Researcher: The target is a ribosomal protein S18 acetylase RimI-like enzyme from Shewanella.

Target sequence: MLIRRMTAADVDAVSAVCMRSFSKTVAASLPPAGVQTFATVAAATAFLQRLQQGSIILVATDAAHITGVIELSAANHVVMFFVDPDFQLQGIGKQLLKTVLQYATAKEVTVNASLYSVPVYRKAGFECHGEVAEKAGLIYQPMVMHR

Starting minibinder: RRRRRDDDDDDDDDAAEIIRMLRRLIAFLDRLLRKGRLGEFSGLFEQIIKNSREFIEDFADDNEELGEEAWELLEELEEKFGEYRRRRRRRRRQ

Co-folded model of the target and the binder:
Amino acid sequence: MLIRRMTAADVDAVSAVCMRSFSKTVAASLPPAGVQTFATVAAATAFLQRLQQGSIILVATDAAHITGVIELSAANHVVMFFVDPDFQLQGIGKQLLKTVLQYATAKEVTVNASLYSVPVYRKAGFECHGEVAEKAGLIYQPMVMHR
Amino acid sequence: RRRRRDDDDDDDDDAAEIIRMLRRLIAFLDRLLRKGRLGEFSGLFEQIIKNSREFIEDFADDNEELGEEAWELLEELEEKFGEYRRRRRRRRRQ
């Protein structure tokens, strides 16, 4: 497994990993607006725009296959964090998160975690900050890490 | 740094996480009820209840105290959600 920066050539594969993971885990439990909101944020063009705007976007690879992605914005907010469902339980998520946090430039790093990802973030040092909330059909737990 | 001793410690950490999440979800359900918006998220709570039951079944025999607390919280969530569904069904029939 190799972790590296995402390039423009990767964006279609990265978007596909996010959409596949989302479709297998949460899509059926959300209202249609939430599914559409996620599709907008995970679109290949959206990834490219955020890359060009200064996001740090890392991919995990196994040979030519992209197995995971994580994005840290310039505001030190974790924006996207997905591991290919066929490659889970191999420590890919832990390594992606550890690596991207090395790029953080502030004392605090934030995330709006899906409910099922909260334990992953807690094990990495994030703690819940506020209550479970909803916006545009997506449901999340705000969390913060103090560096 | 947290250090693993054996499988029982991992189960305790996971059990504590589900307990904390169930408490937050009960509070979220209550807020949705007060706003009249719980119906928008019925699929979410159906999935949460199913997944939580399966997860608790995996650890409850190994840690009775945490298992009992998790089961009590899940039962509370199920009761509130089930009561909502029964009331909505009766109103539609009238």
């Amino acid at each position: 497994m190799l972790i590296r920066r995402m390039t423009a050539a990767d964006v279609d594969a990265v978007s596909a990993v996010c959409m596949r993971s989302f479709s297998k885990t949460v899509a059926a439990s959300l209202p249609p607006a939430g599914v559409q909101t996620f599709a907008t944020v995970a679109a290949a063009t959206a990834f490219l725009q955020r890359l060009q705007q200064g996001s740090i976007i890392l991919v995990a690879t196994d040979a030519a296959h992209i197995t995971g992605v994580i994005e840290l914005s310039a505001a030190n907010h974790v924006v996207m964090f997905f591991v290919d469902p066929d490659f889970q339980l191999q420590g890919i998520g832990k390594q992606l998160l550890k690596t991207v946090l090395q790029y953080a430039t502030a004392k605090e790093v934030t995330v709006n975690a899906s409910l099922y990802s909260v334990p992953v973030y807690r094990k990495a040092g994030f703690e819940c900050h506020g209550e479970v909330a909803e916006k545009a059909g997506l449901i999340y737990q705000p969390m913060v890490m103090h560096r | 740094r947290r250090r693993r001793r054996d499988d029982d410690d991992d189960d305790d950490d996971d059990a504590a996480e589900i307990i904390r999440m169930l408490r937050r979800l009960i509070a979220f359900l209550d807020r949705l009820l007060r706003k009249g918006r719980l119906g928008e998220f019925s699929g979410l709570f159906e999935q949460i209840i199913k997944n939580s039951r399966e997860f608790i079944e995996d650890f409850a025999d190994d840690n009775e105290e945490l298992g009992e607390e998790a089961w009590e919280l899940l039962e509370e969530l199920e009761e509130k959600f089930g009561e909502y569904r029964r009331r909505r069904r009766r109103r539609r029939r009238q």

Modeller: All structures and binding outcomes here are computer predictions, not measurements.

Researcher: The first trial is Glu40→Lys, in the binder's second helix, where the glutamate only grazes target Pro31. What happens?

Modeller: The modelled interface deteriorates, and the binder has no reliable placement. So faint a contact doesn't explain that.

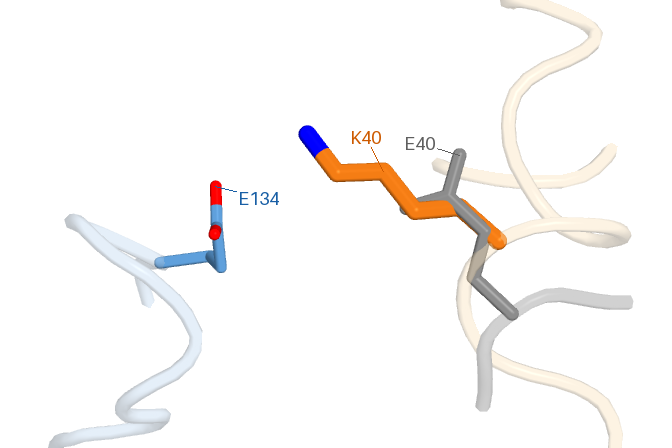
Glu40→Lys and target Glu134, with the old side chain in gray, the new one in orange and target residues in blue. Throughout, dashed lines are the polar contacts of just the one model drawn; some don't hold up in repeat predictions, and the text doesn't count them.

Researcher: What about Gln47→Ile, on the same helix? The glutamine just brushes target Ser29.

Modeller: Predicted binding is about the same. Isoleucine rests against target Ala28 and Ser29, but that extra nonpolar contact apparently adds little, and the mutation is not kept.

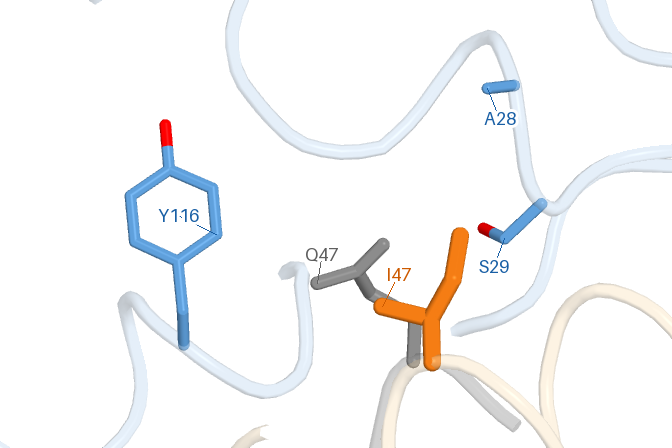
Gln47→Ile with target Ala28, Ser29 and Tyr116.

Researcher: In the first helix, binder Glu17 lies against target Pro119 and Arg122, forming a salt bridge with the latter. How does Glu17→Arg fare?

Modeller: It underperforms in silico, with no dependable pose. Reversing the charge probably turns attraction to target Arg122 into repulsion.

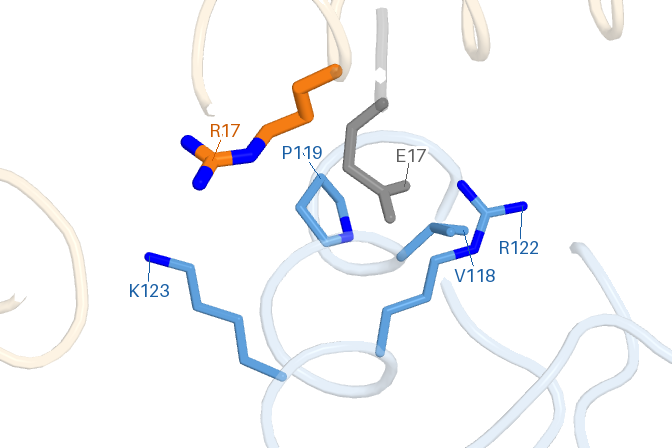
Glu17→Arg with target Val118, Pro119, Arg122 and Lys123.

Researcher: Binder Arg37, in the second helix, makes a salt bridge with target Glu134. What does Arg37→Leu do?

Modeller: Predicted binding is weaker, and the docking becomes uncertain. Leucine has no charge to offer the glutamate, so the lost bridge is the likely cause.

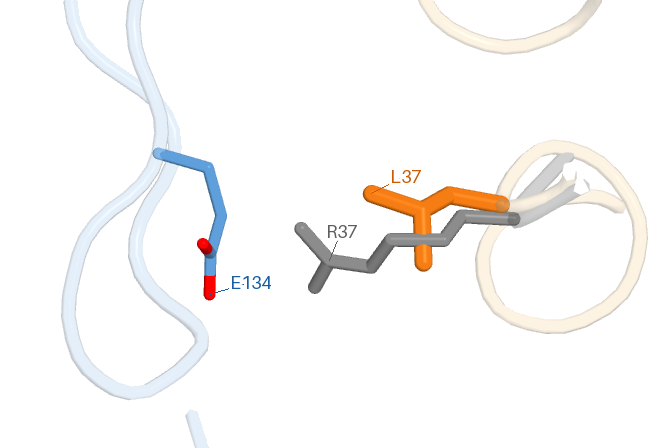
Arg37→Leu with target Glu134.

Researcher: And Phe41→Leu? That ring, on the second helix, nestles against target Pro31, Glu134 and Ile139.

Modeller: The variant is predicted to bind more weakly and has no clear pose. Leucine is still hydrophobic, which suggests that the site also needs the size or flat face of the ring.

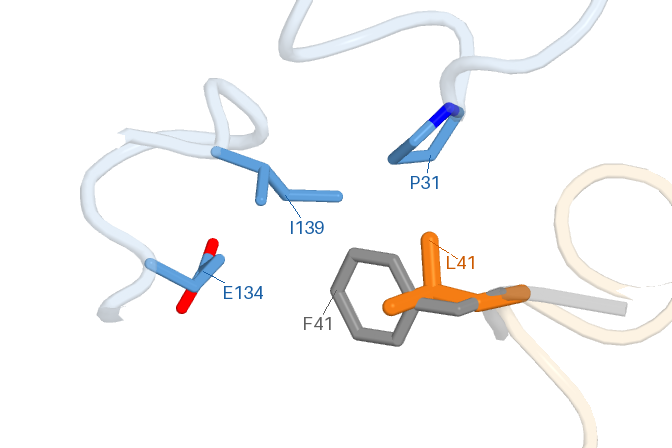
Phe41→Leu laid onto the earlier design's pose, with target Pro31, Glu134 and Ile139.

Researcher: Binder Arg24, in the first helix, touches target Cys128 and Val132 and hydrogen-bonds to Gln141. What comes of Arg24→Trp?

Modeller: The modelled interaction gets weaker, leaving the binder's position in doubt. Arginine combines a flexible stem for packing with a polar tip for hydrogen bonding, and a rigid ring probably cannot do both here.

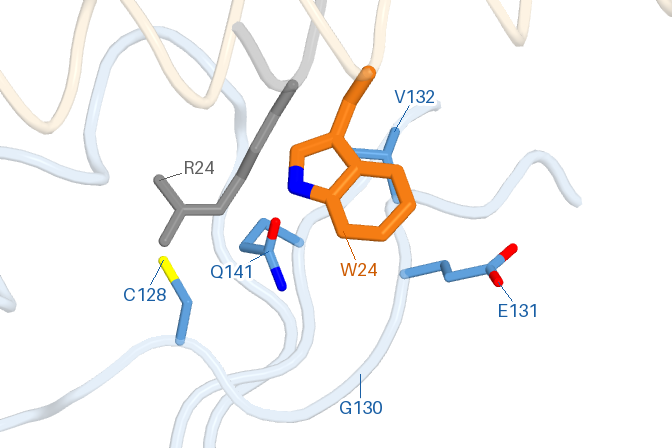
Arg24→Trp with target Cys128, Gly130, Glu131, Val132 and Gln141.

Researcher: Take Arg37→Gly/Leu44→Met. The arginine pairs with target Glu134. The leucine, also on the second helix, contacts target Ser29 and Ile139, and its backbone hydrogen-bonds to that of Ser29.

Modeller: The pair underperforms in silico, and no trustworthy complex emerges. Glycine removes the salt bridge and tends to loosen helices, which could be enough. The methionine's own effect cannot be separated out.

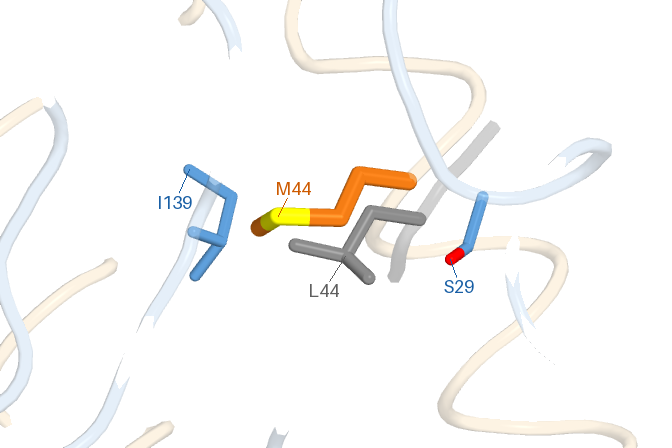
Leu44→Met with target Ser29 and Ile139.

Researcher: With Arg37→Gln, a polar side chain faces target Glu134 in the arginine's place. How does that go?

Modeller: The modelled interface deteriorates, again without a settled pose. Glutamine can donate hydrogen bonds but is shorter and neutral. Together with the leucine and glycine variants, this points to a need for arginine's charge or reach.

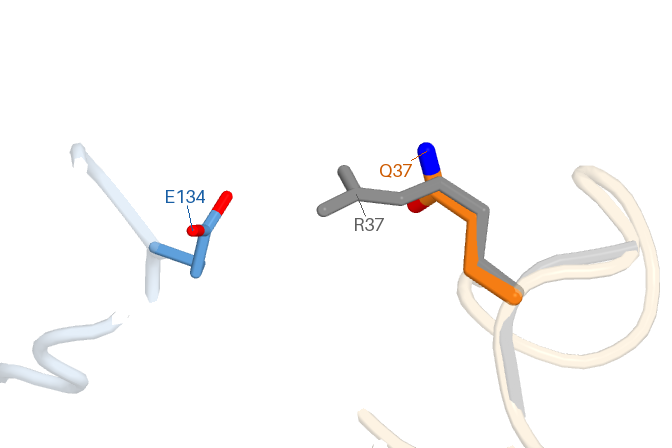
Arg37→Gln laid onto the earlier design's pose, with target Glu134.

Researcher: What about Glu17→Lys/Glu40→Arg? Binder Glu17 bridges to target Arg122, while binder Glu40 skims target Pro31.

Modeller: Predicted binding is weaker, with no convincing placement. A positive charge at either position has already done poorly alone, so both may contribute. The lysine is plausibly repelled by target Arg122.

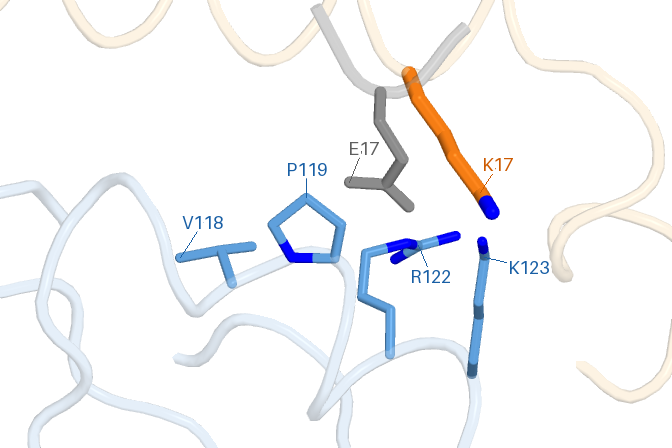
Glu17→Lys laid onto the earlier design's pose, with target Val118, Pro119, Arg122 and Lys123.

Researcher: Binder Met21 sits within the first helix, against target Leu115 and Val118. What follows from Met21→Pro?

Modeller: This design is predicted to bind more weakly, and its orientation is unresolved. Proline cannot donate the backbone hydrogen bond a helix relies on, and it lacks methionine's hydrophobic reach. Either could be responsible.

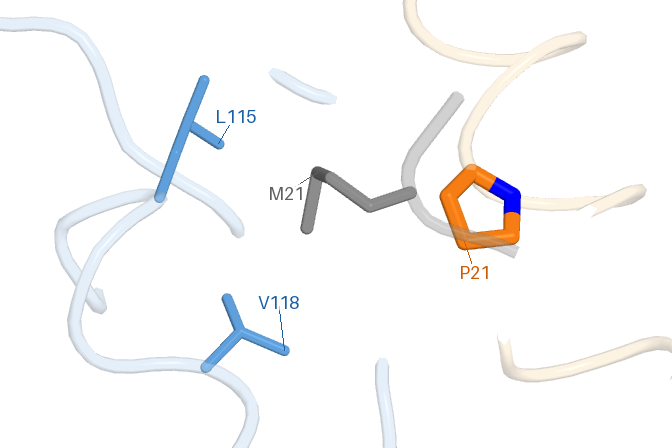
Met21→Pro with target Leu115 and Val118.

Researcher: Phe41→Lys replaces the binder's ring beside target Pro31, Glu134 and Ile139. What is the result?

Modeller: The modelled interaction gets weaker, and no firm pose remains. Any attraction to target Glu134 seems unable to make up for lost packing. As with leucine, the missing ring is the likely problem.

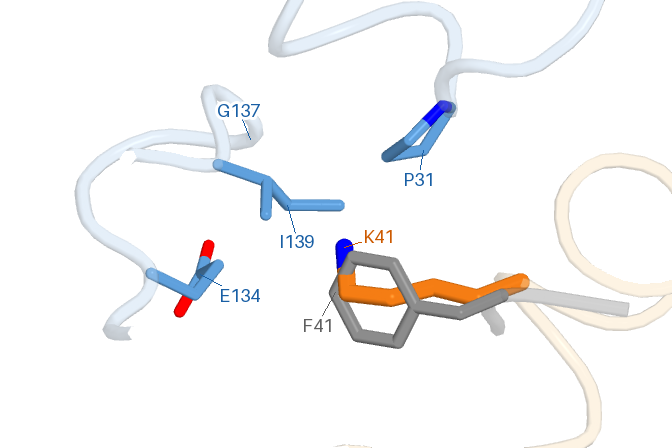
Phe41→Lys laid onto the earlier design's pose, with target Pro31, Glu134, Gly137 and Ile139.

Researcher: How about Asp14→Tyr/Arg24→Phe, both in the first helix? The aspartate forms a salt bridge with target Lys123, and the arginine meets target Cys128, Val132 and Gln141.

Modeller: It underperforms in silico and cannot be placed with confidence. Tyrosine cannot keep the salt bridge, nor phenylalanine the hydrogen bond to target Gln141. The result echoes tryptophan at binder position 24, though neither mutation can be blamed alone.

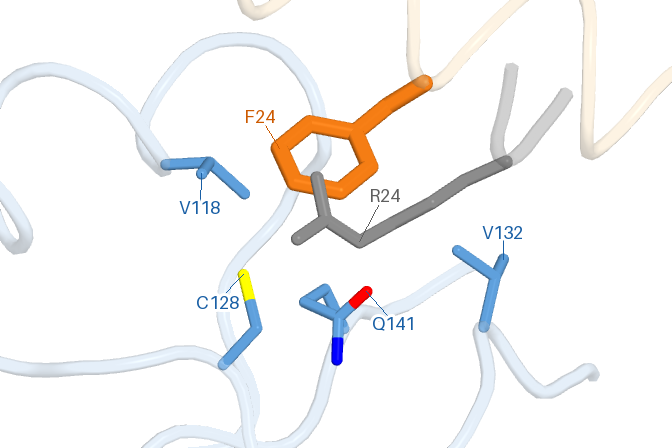
Arg24→Phe with target Val118, Cys128, Val132 and Gln141.

Researcher: Binder Asp9, in the first helix, has no lasting contact with the target. What does Asp9→Glu do?

Modeller: Predicted binding is essentially unchanged. Glutamate finds no stable partner on the target either, as might be expected of a conservative swap outside the interface. The starting sequence remains the best design so far.

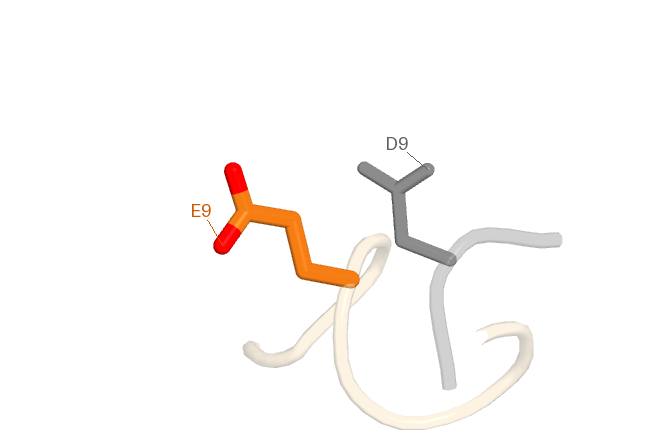
Asp9→Glu, with no target residue close enough to be drawn.

Researcher: And Glu40→Phe, where the binder's glutamate lightly touches target Pro31?

Modeller: The modelled interface deteriorates, and the pose is unreliable. With a neutral replacement faring poorly too, added positive charge cannot be the whole story at this position. The glutamate may help through its negative charge or by steadying the binder's fold, but its contacts don't say.

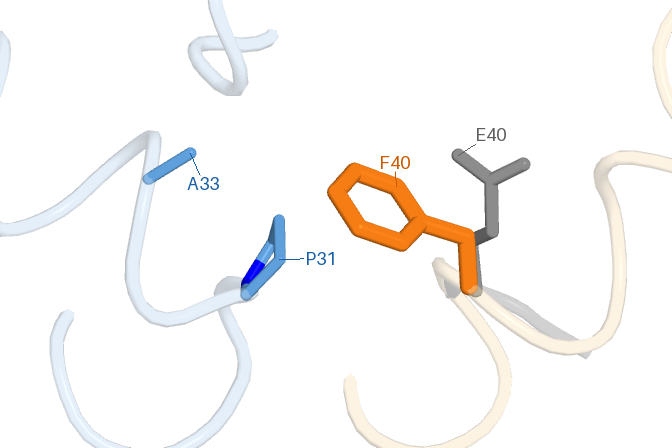
Glu40→Phe with target Pro31 and Ala33.

Researcher: Binder Arg20, in the first helix, lies close to target Arg122, which has the same charge. How does Arg20→Glu fare?

Modeller: Predicted binding is stronger. The new glutamate forms a salt bridge with target Arg122, so a likely repulsion becomes an attraction. This is now the best design so far.

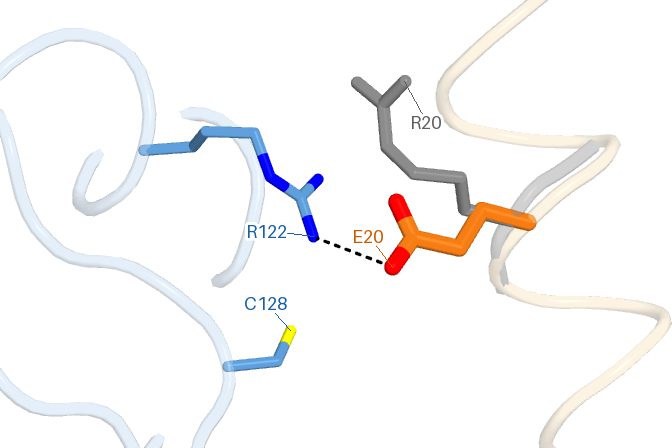
Arg20→Glu with target Arg122 and Cys128.

Researcher: On that background, consider Glu17→Asp/Gln47→His. The glutamate contacts target Pro119 and bridges to Arg122, while the glutamine hardly reaches target Ser29.

Modeller: The pair outperforms the best design so far in silico, and both mutations are carried forward. Aspartate keeps the contact with target Pro119 and the bridge to Arg122. Histidine settles against target Ser29 and Tyr116 and hydrogen-bonds to the tyrosine. Binder Asp14 also regains its starting salt bridge with target Lys123.

A polar ring may offer something that isoleucine at binder position 47 does not, but neither mutation appears alone, so the credit cannot be assigned.

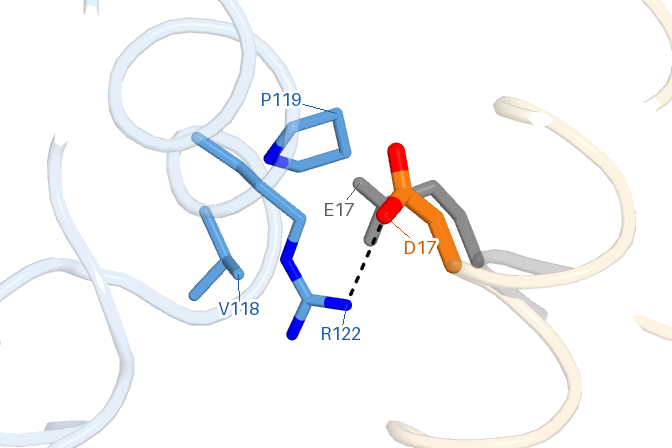
Glu17→Asp with target Val118, Pro119 and Arg122.

Researcher: What does Leu44→Tyr do to that design? The leucine rests on target Ser29 and Ile139, with a backbone hydrogen bond to Ser29.

Modeller: The modelled interaction gets far stronger, and the mutation is kept. Tyrosine preserves the backbone hydrogen bond and the contact with target Ile139, and it also reaches target Val26 and Leu30. The larger ring probably fills a hydrophobic patch that leucine only partly covers.

Other contacts shift too. Binder Phe41 now touches target Leu30, binder Arg24 firms up against target Val132, and binder Glu20 re-forms its bridge to target Arg122. The bridge from binder Asp14 to target Lys123 is lost.

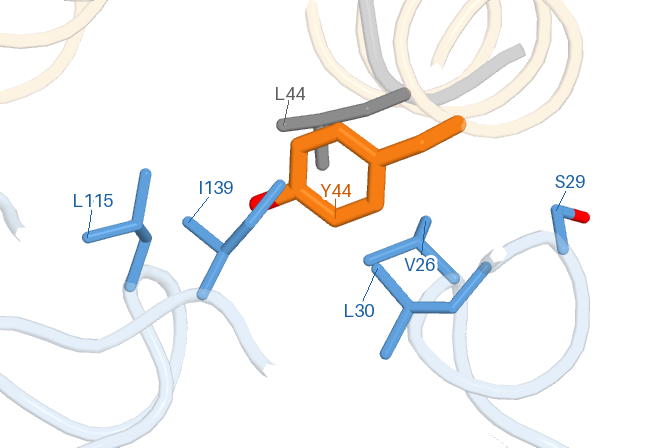
Leu44→Tyr with target Val26, Ser29, Leu30, Leu115 and Ile139.

Researcher: Which design is best overall?

Modeller: The one carrying Glu17→Asp/Arg20→Glu/Leu44→Tyr/Gln47→His. It is predicted to bind far more tightly than the starting design, with a confidently modelled interface.

Final sequence: RRRRRDDDDDDDDDAADIIEMLRRLIAFLDRLLRKGRLGEFSGYFEHIIKNSREFIEDFADDNEELGEEAWELLEELEEKFGEYRRRRRRRRRQ

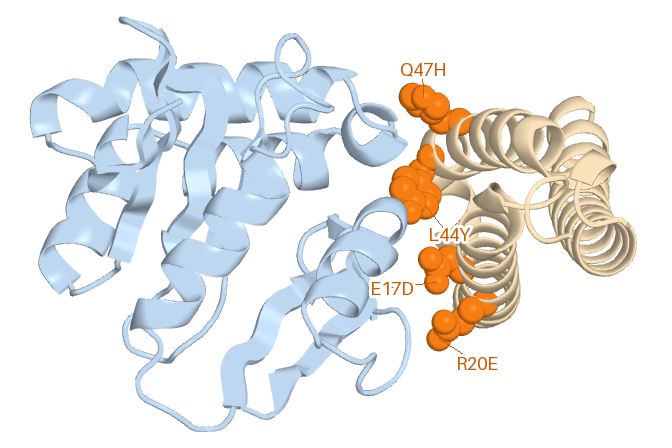
The whole final complex, with the target in pale blue, the binder in pale orange and the side chains that differ from the start as orange spheres.

Researcher: So what does this target want from a binder?

Modeller: The predictions favor an aromatic core with matched charges around it. On the binder's second helix, Phe41 and Tyr44 together cover target Val26, Leu30, Pro31 and Ile139, and Tyr44 brings a large predicted gain. From the first helix, binder Phe28 adds contact with target Val132 and Ile139, while binder Met21 and Leu25 cover target Leu115.

They also favor acidic side chains at binder positions 17 and 20, facing target Arg122, and arginine at 37, facing target Glu134. Binder Arg24 supplies both packing and hydrogen bonds, reaching target Gln141 and the backbone of Gly130. Binder Arg31 pairs with target Glu131.

Further along the second helix, binder His47 now hydrogen-bonds to target Ser29, and binder Ile48, Asn51 and Ser52 gather around target Tyr116. The separate value of these contacts is untested, as is that of binder Leu25, Phe28 and Arg31.

The predictions argue against positive charges facing target Arg122, neutral replacements for binder Arg37, aromatic rings at 24, leucine or lysine at 41, and proline at 21. They also favor leaving binder Glu40 in place, although it makes so little contact with the target.